The target was the ribosomal-protein-alanine N-acetyltransferase of Paenibacillus sp. UNC496MF. Its site spanned strands bearing Asp64, Lys68, Gly80, Glu116 and Leu118, the helical residues Lys30, His31 and Arg34, and loops carrying Asp120 and Glu141.

Target sequence: MFTLATARLELVPAHSGLSPDYSPYVQERKHIVRHLAKVKADPDELGWGVWLVVDRAANEVVGDIGFKGKPAEARTVEAGFGFLPAARNQGFATESVRALMEWAFATGRVDAVTAECLVDNQASARVLEKLGMTRTGSNAEMVYWALAAPTGNPAAT

Starting minibinder: SIYSLSWEALEELFSELAEEIAEELEKLAKNPAKRRARRYFVAVFSRIFRRYRAVRERARGGEDPEKTRRELAELVEELSRLLFRLEYA

Folding the sequences together gives this model.
Amino acid sequence: MFTLATARLELVPAHSGLSPDYSPYVQERKHIVRHLAKVKADPDELGWGVWLVVDRAANEVVGDIGFKGKPAEARTVEAGFGFLPAARNQGFATESVRALMEWAFATGRVDAVTAECLVDNQASARVLEKLGMTRTGSNAEMVYWALAAPTGNPAAT
Amino acid sequence: SIYSLSWEALEELFSELAEEIAEELEKLAKNPAKRRARRYFVAVFSRIFRRYRAVRERARGGEDPEKTRRELAELVEELSRLLFRLEYA
């Protein structure tokens, strides 16, 4: 079982052996439970769904981030992130999603990460901008974003 | 892969995702600041459901079973993506 570490955070991919300390967070969030079943059915999905964001100093789950599923033919993954109200506006979203995207690109399986946010969600838009993502389109309600894999990708031919 | 599932399995999955989406929309309804966002997500969900009804009607009318099964799989994937958006809205 692997995790990712940042200056303040530990990122724990959701799996069946999660610490019981995380149960209060997990049991209220059906998307995490559904992802656990997906990984059980297909172990290659591990790391391509939900990651718990743990504040190491407090040993508390402060949010979750992740992807909509493993890379497919398009070699893209869609990212999402959500944090408890008390954990917002501390740079945790940017810090954690940056580390996760770096991990995803390092696998050699991903050519781009995409994301979406509502047009009026300025907090999410600022996170995506800080991550270096660029707007690829919009409609009246949604803004669409992408970040291409860095040049010099080890898997590139 | 959802593209290898039977019609019956795809309809069951569609129904399960639709129920989860309805639950998330109900949570969103409790937050007045999210009223516009909720209306948008309801519109997207309604569009997917209308397409589902059309595909089901074509399948019942005997249209190409493999084509309609693949279309249903595409709709299941669209619902799954909508649920992902709602969980992080």

All structures and binding outcomes here were predicted from models of the complex, and none was measured. Each variant was made from, and compared with, the best design so far, called the parent sequence. Replacements always refer to the binder.

Ala37Gly, Arg85Glu and Glu87Gly together were expected to reduce affinity. In binder helix 3, Arg85 had formed a salt bridge with target Glu116. Glu85 paired with target Lys68 instead, but lay near the target's Glu78 and Glu116, which probably repelled it. The glycines gave up packing on target Leu118 and His31 and a bridge to Arg34.

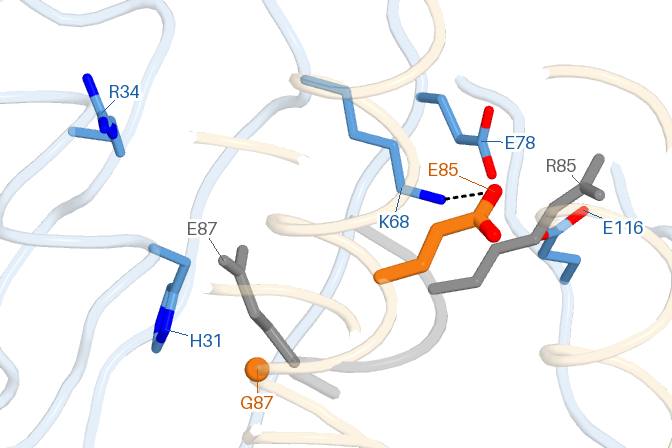
Arg85Glu and Glu87Gly, with old side chains in gray, new in orange, and target His31, Arg34, Lys68, Glu78 and Glu116 in blue. Here and below, any dashes link polar atoms that lie close in one sampled model; the text goes by what most predictions agree on, which may be fewer bonds.

The variant with Glu87Gly and Tyr88Phe was expected to be a much weaker binder. Without the hydroxyl, binder residue 88 still lay against the target's strands but lost its hydrogen bond to Asp64, while Gly87 could not pair with target Arg34. Losing both polar links may explain the drop.

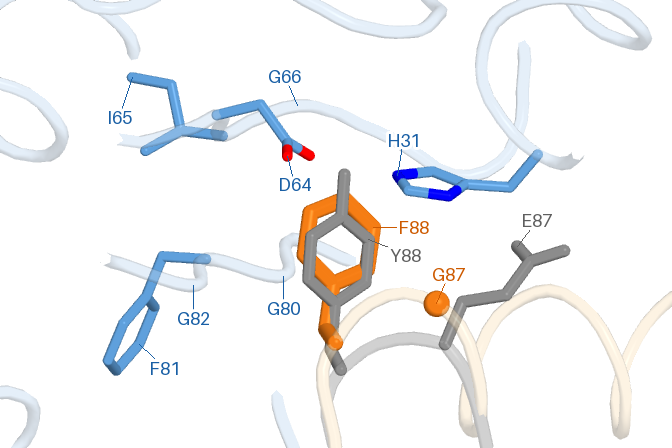
Tyr88Phe and Glu87Gly beside target His31, Asp64, Gly80 and Phe81.

Combining Ser80Gly, Arg85Asn and Glu87Gly was expected to lower affinity. Binder Asn85 hydrogen-bonded to target Lys68, as Ser80 had, but helix 3 lost its salt bridges to target Glu116 and Arg34. Binder Phe84 also shed some packing, so the cost may have been shared.

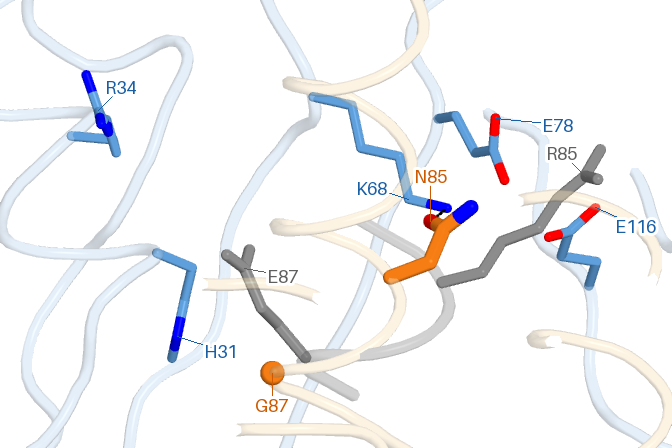
Arg85Asn and Glu87Gly with target His31, Arg34, Lys68 and Glu116.

Glu20Ser with Ser80Ala was expected to reduce affinity sharply. In binder helix 1, the salt bridge from residue 20 to target Arg34 became a hydrogen bond, and Ala80 had no hydroxyl to offer target Lys68. Both basic residues were plausibly left with poorer partners.

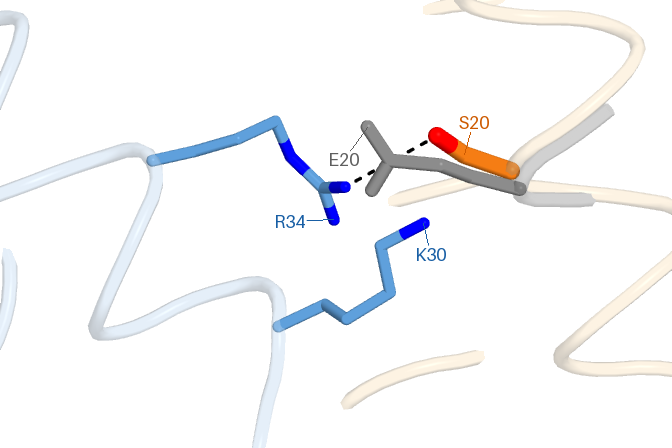
Glu20Ser near target Lys30 and Arg34.

A much weaker binder was expected from Glu20Asp, Glu23Arg and Phe84His. Binder Asp20 kept the bridge to target Arg34, but Arg23 put a positive charge beside target Lys30, where glutamate had attracted it. The more polar His84 lost the phenyl ring's packing on target Phe67, Lys68 and Glu78 through Gly80. Either change could have been costly.

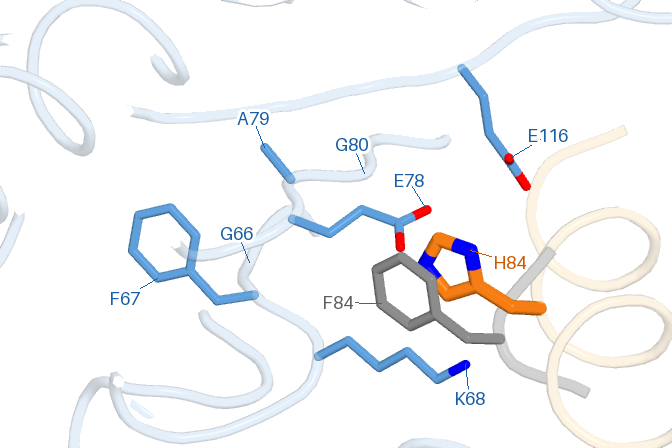
Phe84His with target Phe67, Lys68, Glu78, Ala79 and Gly80.

Phe41Tyr, Glu87Gly and Tyr88Trp were expected to enhance affinity, and this variant became the parent sequence. Binder Trp88 kept a hydrogen bond to target Asp64, added one to its backbone, and reached target His31, Ile65, Gly66 and Lys68. Tyr41, in binder helix 2, only grazed target Leu118, and binder Glu16 and Leu17 engaged target Arg34 in place of Glu87. The indole, a broad ring with a hydrogen-bond donor, was the likeliest contributor, though it was not tested alone.

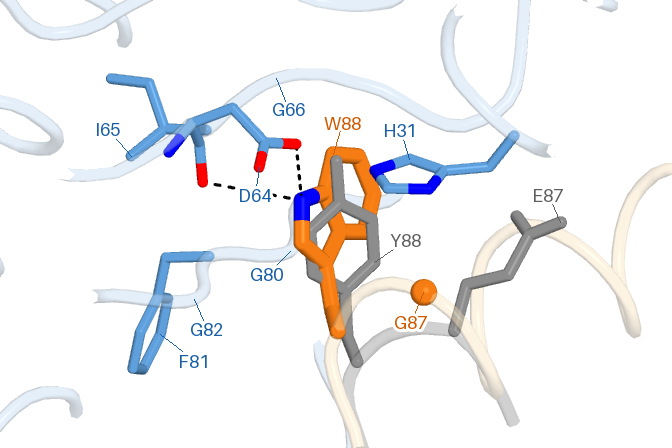
Tyr88Trp and Glu87Gly against target His31, Asp64, Ile65, Gly66 and Phe81.

Introducing Leu17Lys and Arg36Phe was expected to reduce affinity greatly. Binder residue 17 no longer rested on target Arg34, and neighboring Glu16 lost its bridge there. Binder Phe36 spread over target Leu118, Val119, Asp120 and Glu141, but gave up arginine's hydrogen bond to the Ala140 backbone. A neutral ring may have suited these acidic loops poorly.

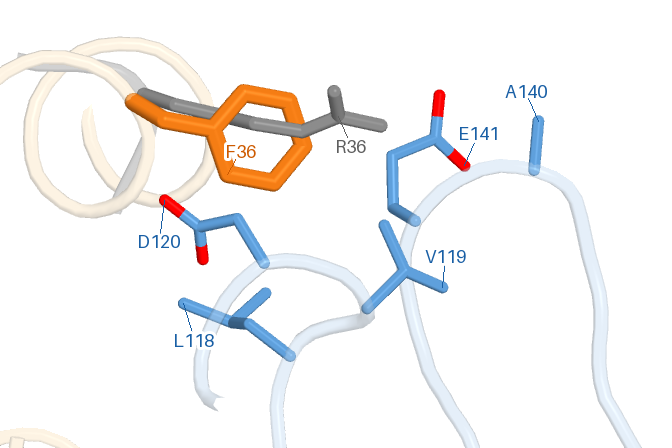
Arg36Phe among target Leu118, Val119, Asp120, Ala140 and Glu141.

With Glu16Ser, Tyr40Val and Leu83Arg, the design was expected to be a far weaker binder. The original side chains had respectively paired with target Arg34, covered target Leu118, Glu141 and Met142, and leaned on target Lys30, His31 and Arg34. Arginine might be repelled by that basic helix, but the complex could not be modeled reliably enough to tell.

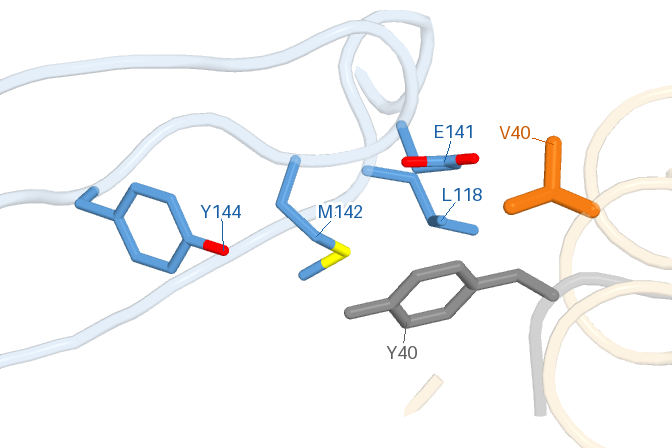
Tyr40Val with target Leu118, Glu141, Met142 and Tyr144.

Affinity was expected to fall steeply with Ala37Gln, Leu83Phe and Arg85Leu. Binder Gln37 gained packing on target Leu118, and Phe83 touched the same target residues as leucine had. Leu85, however, lost the salt bridge to target Glu116, suggesting that a nonpolar side chain was a poor match for this charged patch.

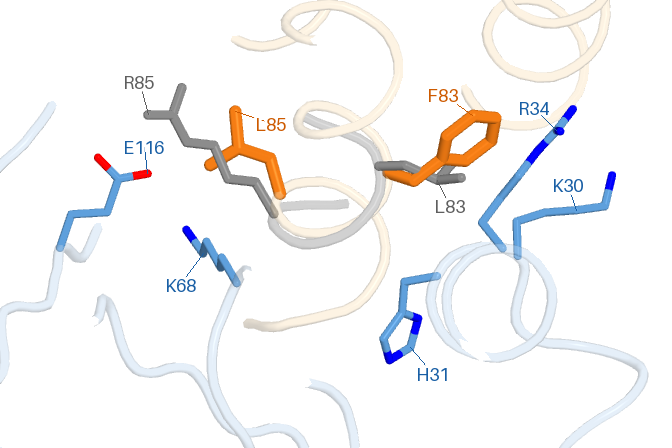
Leu83Phe and Arg85Leu with target Lys30, His31, Arg34, Lys68 and Glu116.

The variant carrying Glu24Asp, Arg36Lys and Tyr40Gly was expected to be a stronger binder and took over as the parent sequence. Binder Asp24 formed a salt bridge with target Lys30, and Lys36 stayed against target Asp120. Gly40 surrendered the tyrosine's packing, but the binder shifted, bringing its Tyr41 onto target Leu118 and its Val44 onto target Glu141. Removing the bulky ring may have allowed this new fit.

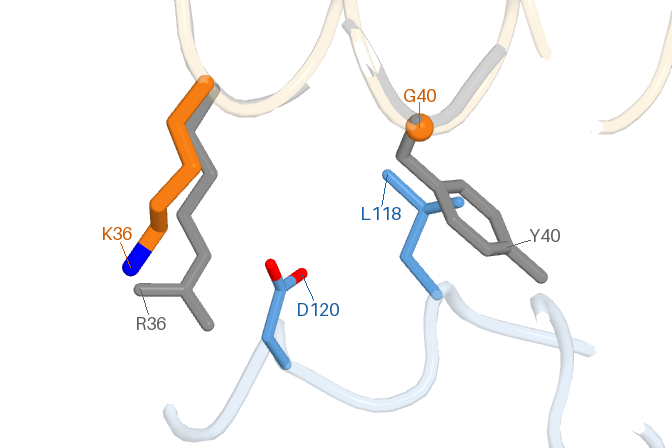
Tyr40Gly and Arg36Lys near target Leu118 and Asp120, with the old binder laid onto the new pose.

Arg47Asn, Arg81Glu and Phe84Glu were expected to reduce affinity severely. In the parent sequence, Arg47 and Arg81 had bridged to target Glu141 and Glu116, and Phe84 had lain across the strands. The variant had no dependable placement, so harm from adding negative charge near those glutamates remained an inference.

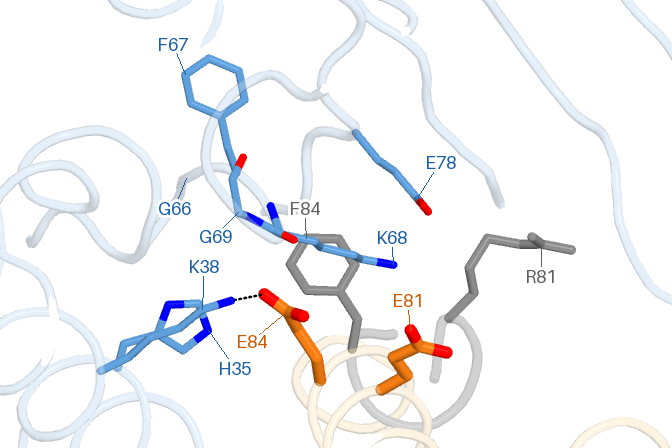
Phe84Glu and Arg81Glu with target Phe67, Lys68 and Glu78.

Gly40Ser and Arg85Asn were expected to enhance affinity, and both entered the parent sequence. Binder Ser40, still small, settled against target Glu141. Asn85 exchanged arginine's contacts, including a bridge to target Glu78, for hydrogen bonds to target Lys68 and Glu116; a neutral amide can serve both charges. The same asparagine had appeared in an earlier rejected variant, so any benefit probably depended on its surroundings.

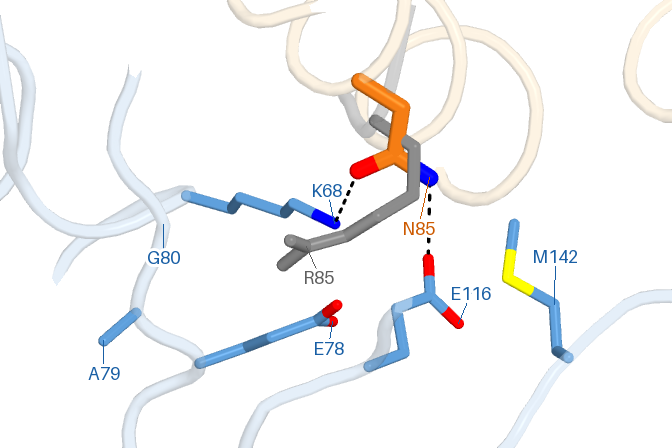
Arg85Asn among target Lys68, Glu78, Ala79 and Glu116.

Lys27Glu, Ser40Gly and Arg58Lys were expected to leave affinity about unchanged and were not kept. Binder residues 27 and 58 had little or no target contact before or after, while Gly40 loosened the packing on target Glu141. This suggested that serine was not essential there.

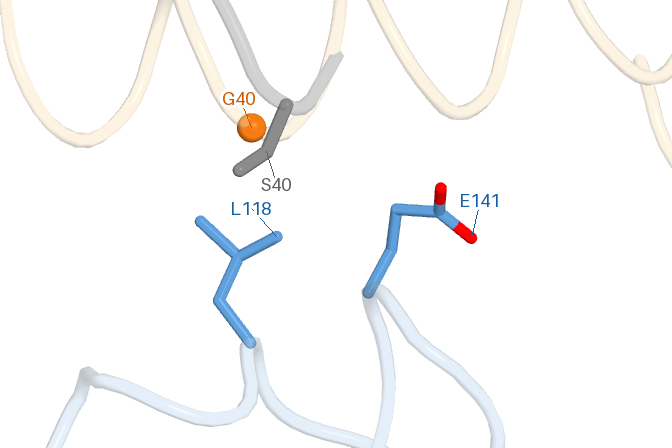
Ser40Gly beside target Leu118 and Glu141.

Ala43Tyr with Phe84Leu was expected to give a weaker binder. Binder residue 43 still touched target Glu141, and residue 84 still touched target His31 and Lys68. Apart from binder Leu83 parting from target Lys30, the contacts offered little explanation.

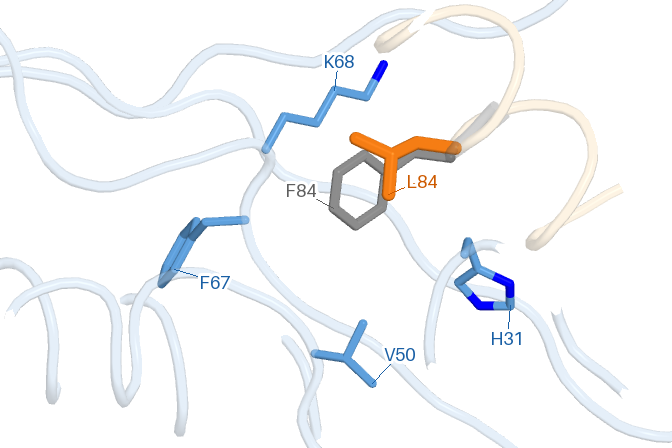
Phe84Leu with target His31, Val50, Phe67 and Lys68.

No appreciable change in affinity was expected from Ala33Glu and Tyr52Leu, and the parent sequence stood. Neither position, one in a binder loop and the other in helix 2, made lasting contact with the target in either form.

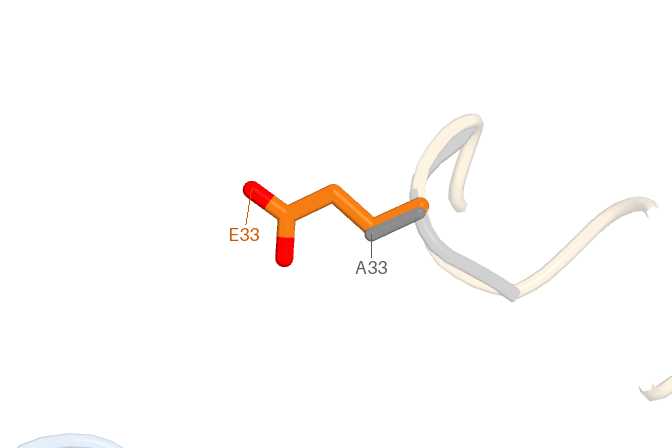
Ala33Glu, with no target residue close enough to be drawn.

Ile2Val, Ser80Gly and Phe84Asp were expected to reduce affinity. Binder positions 2 and 80 had no stable target contact either way. Asp84 stayed against target Lys68 but lost His31, and binder helix 1 shed packing on target Lys30 and Arg34. The missing ring may have been responsible, as may glycine's tendency to loosen a helix.

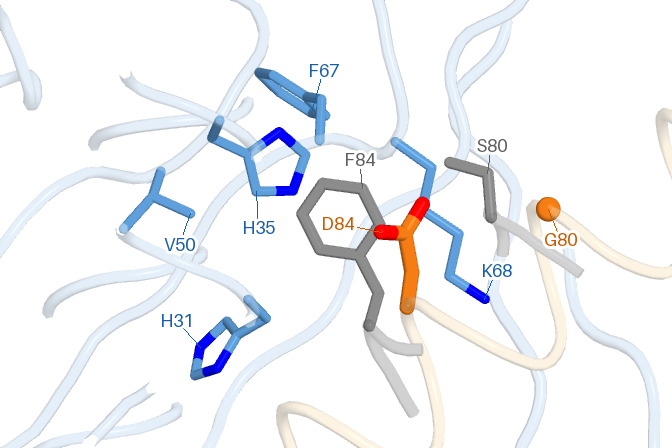
Phe84Asp and Ser80Gly near target His31, Phe67 and Lys68.

The best design overall carried Glu24Asp, Arg36Lys, Tyr40Ser, Phe41Tyr, Arg85Asn, Glu87Gly and Tyr88Trp. It was expected to be a much stronger binder than the starting design, and its interface was modeled with confidence.

Final sequence: SIYSLSWEALEELFSELAEEIAEDLEKLAKNPAKRKARRSYVAVFSRIFRRYRAVRERARGGEDPEKTRRELAELVEELSRLLFNLGWA

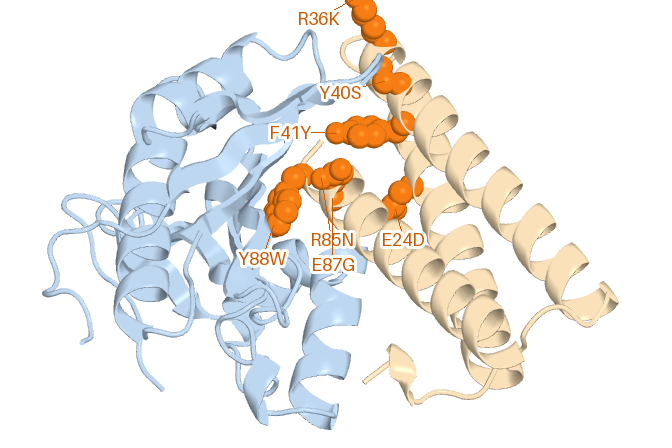
The final complex, with the target in pale blue, the binder in pale orange and side chains that differ from the start as orange spheres.

The predictions favored a binder anchored through helix 3. This meant tryptophan at 88, covering the target's strands and hydrogen-bonding to Asp64, phenylalanine at 84, leucine at 83 against the target helix, and a polar residue at 85 able to bond with target Glu116. On either side they favored complementary charge: acidic binder residues 20, 23 and 24 facing target Lys30 and Arg34, and basic binder residues 36, 47 and 81 facing target Asp120, Glu141 and Glu78. In the final pose, a small binder residue at 40 accompanied Tyr41 packing on target Leu118 and Met142.

Predicted affinity was lower in variants that replaced binder Phe84, removed the hydrogen-bond donor at 88, put leucine or glutamate at 85, or removed or reversed the charges at 20, 23, 36, 47 or 81. Because replacements always came in groups, each of these preferences remained an inference.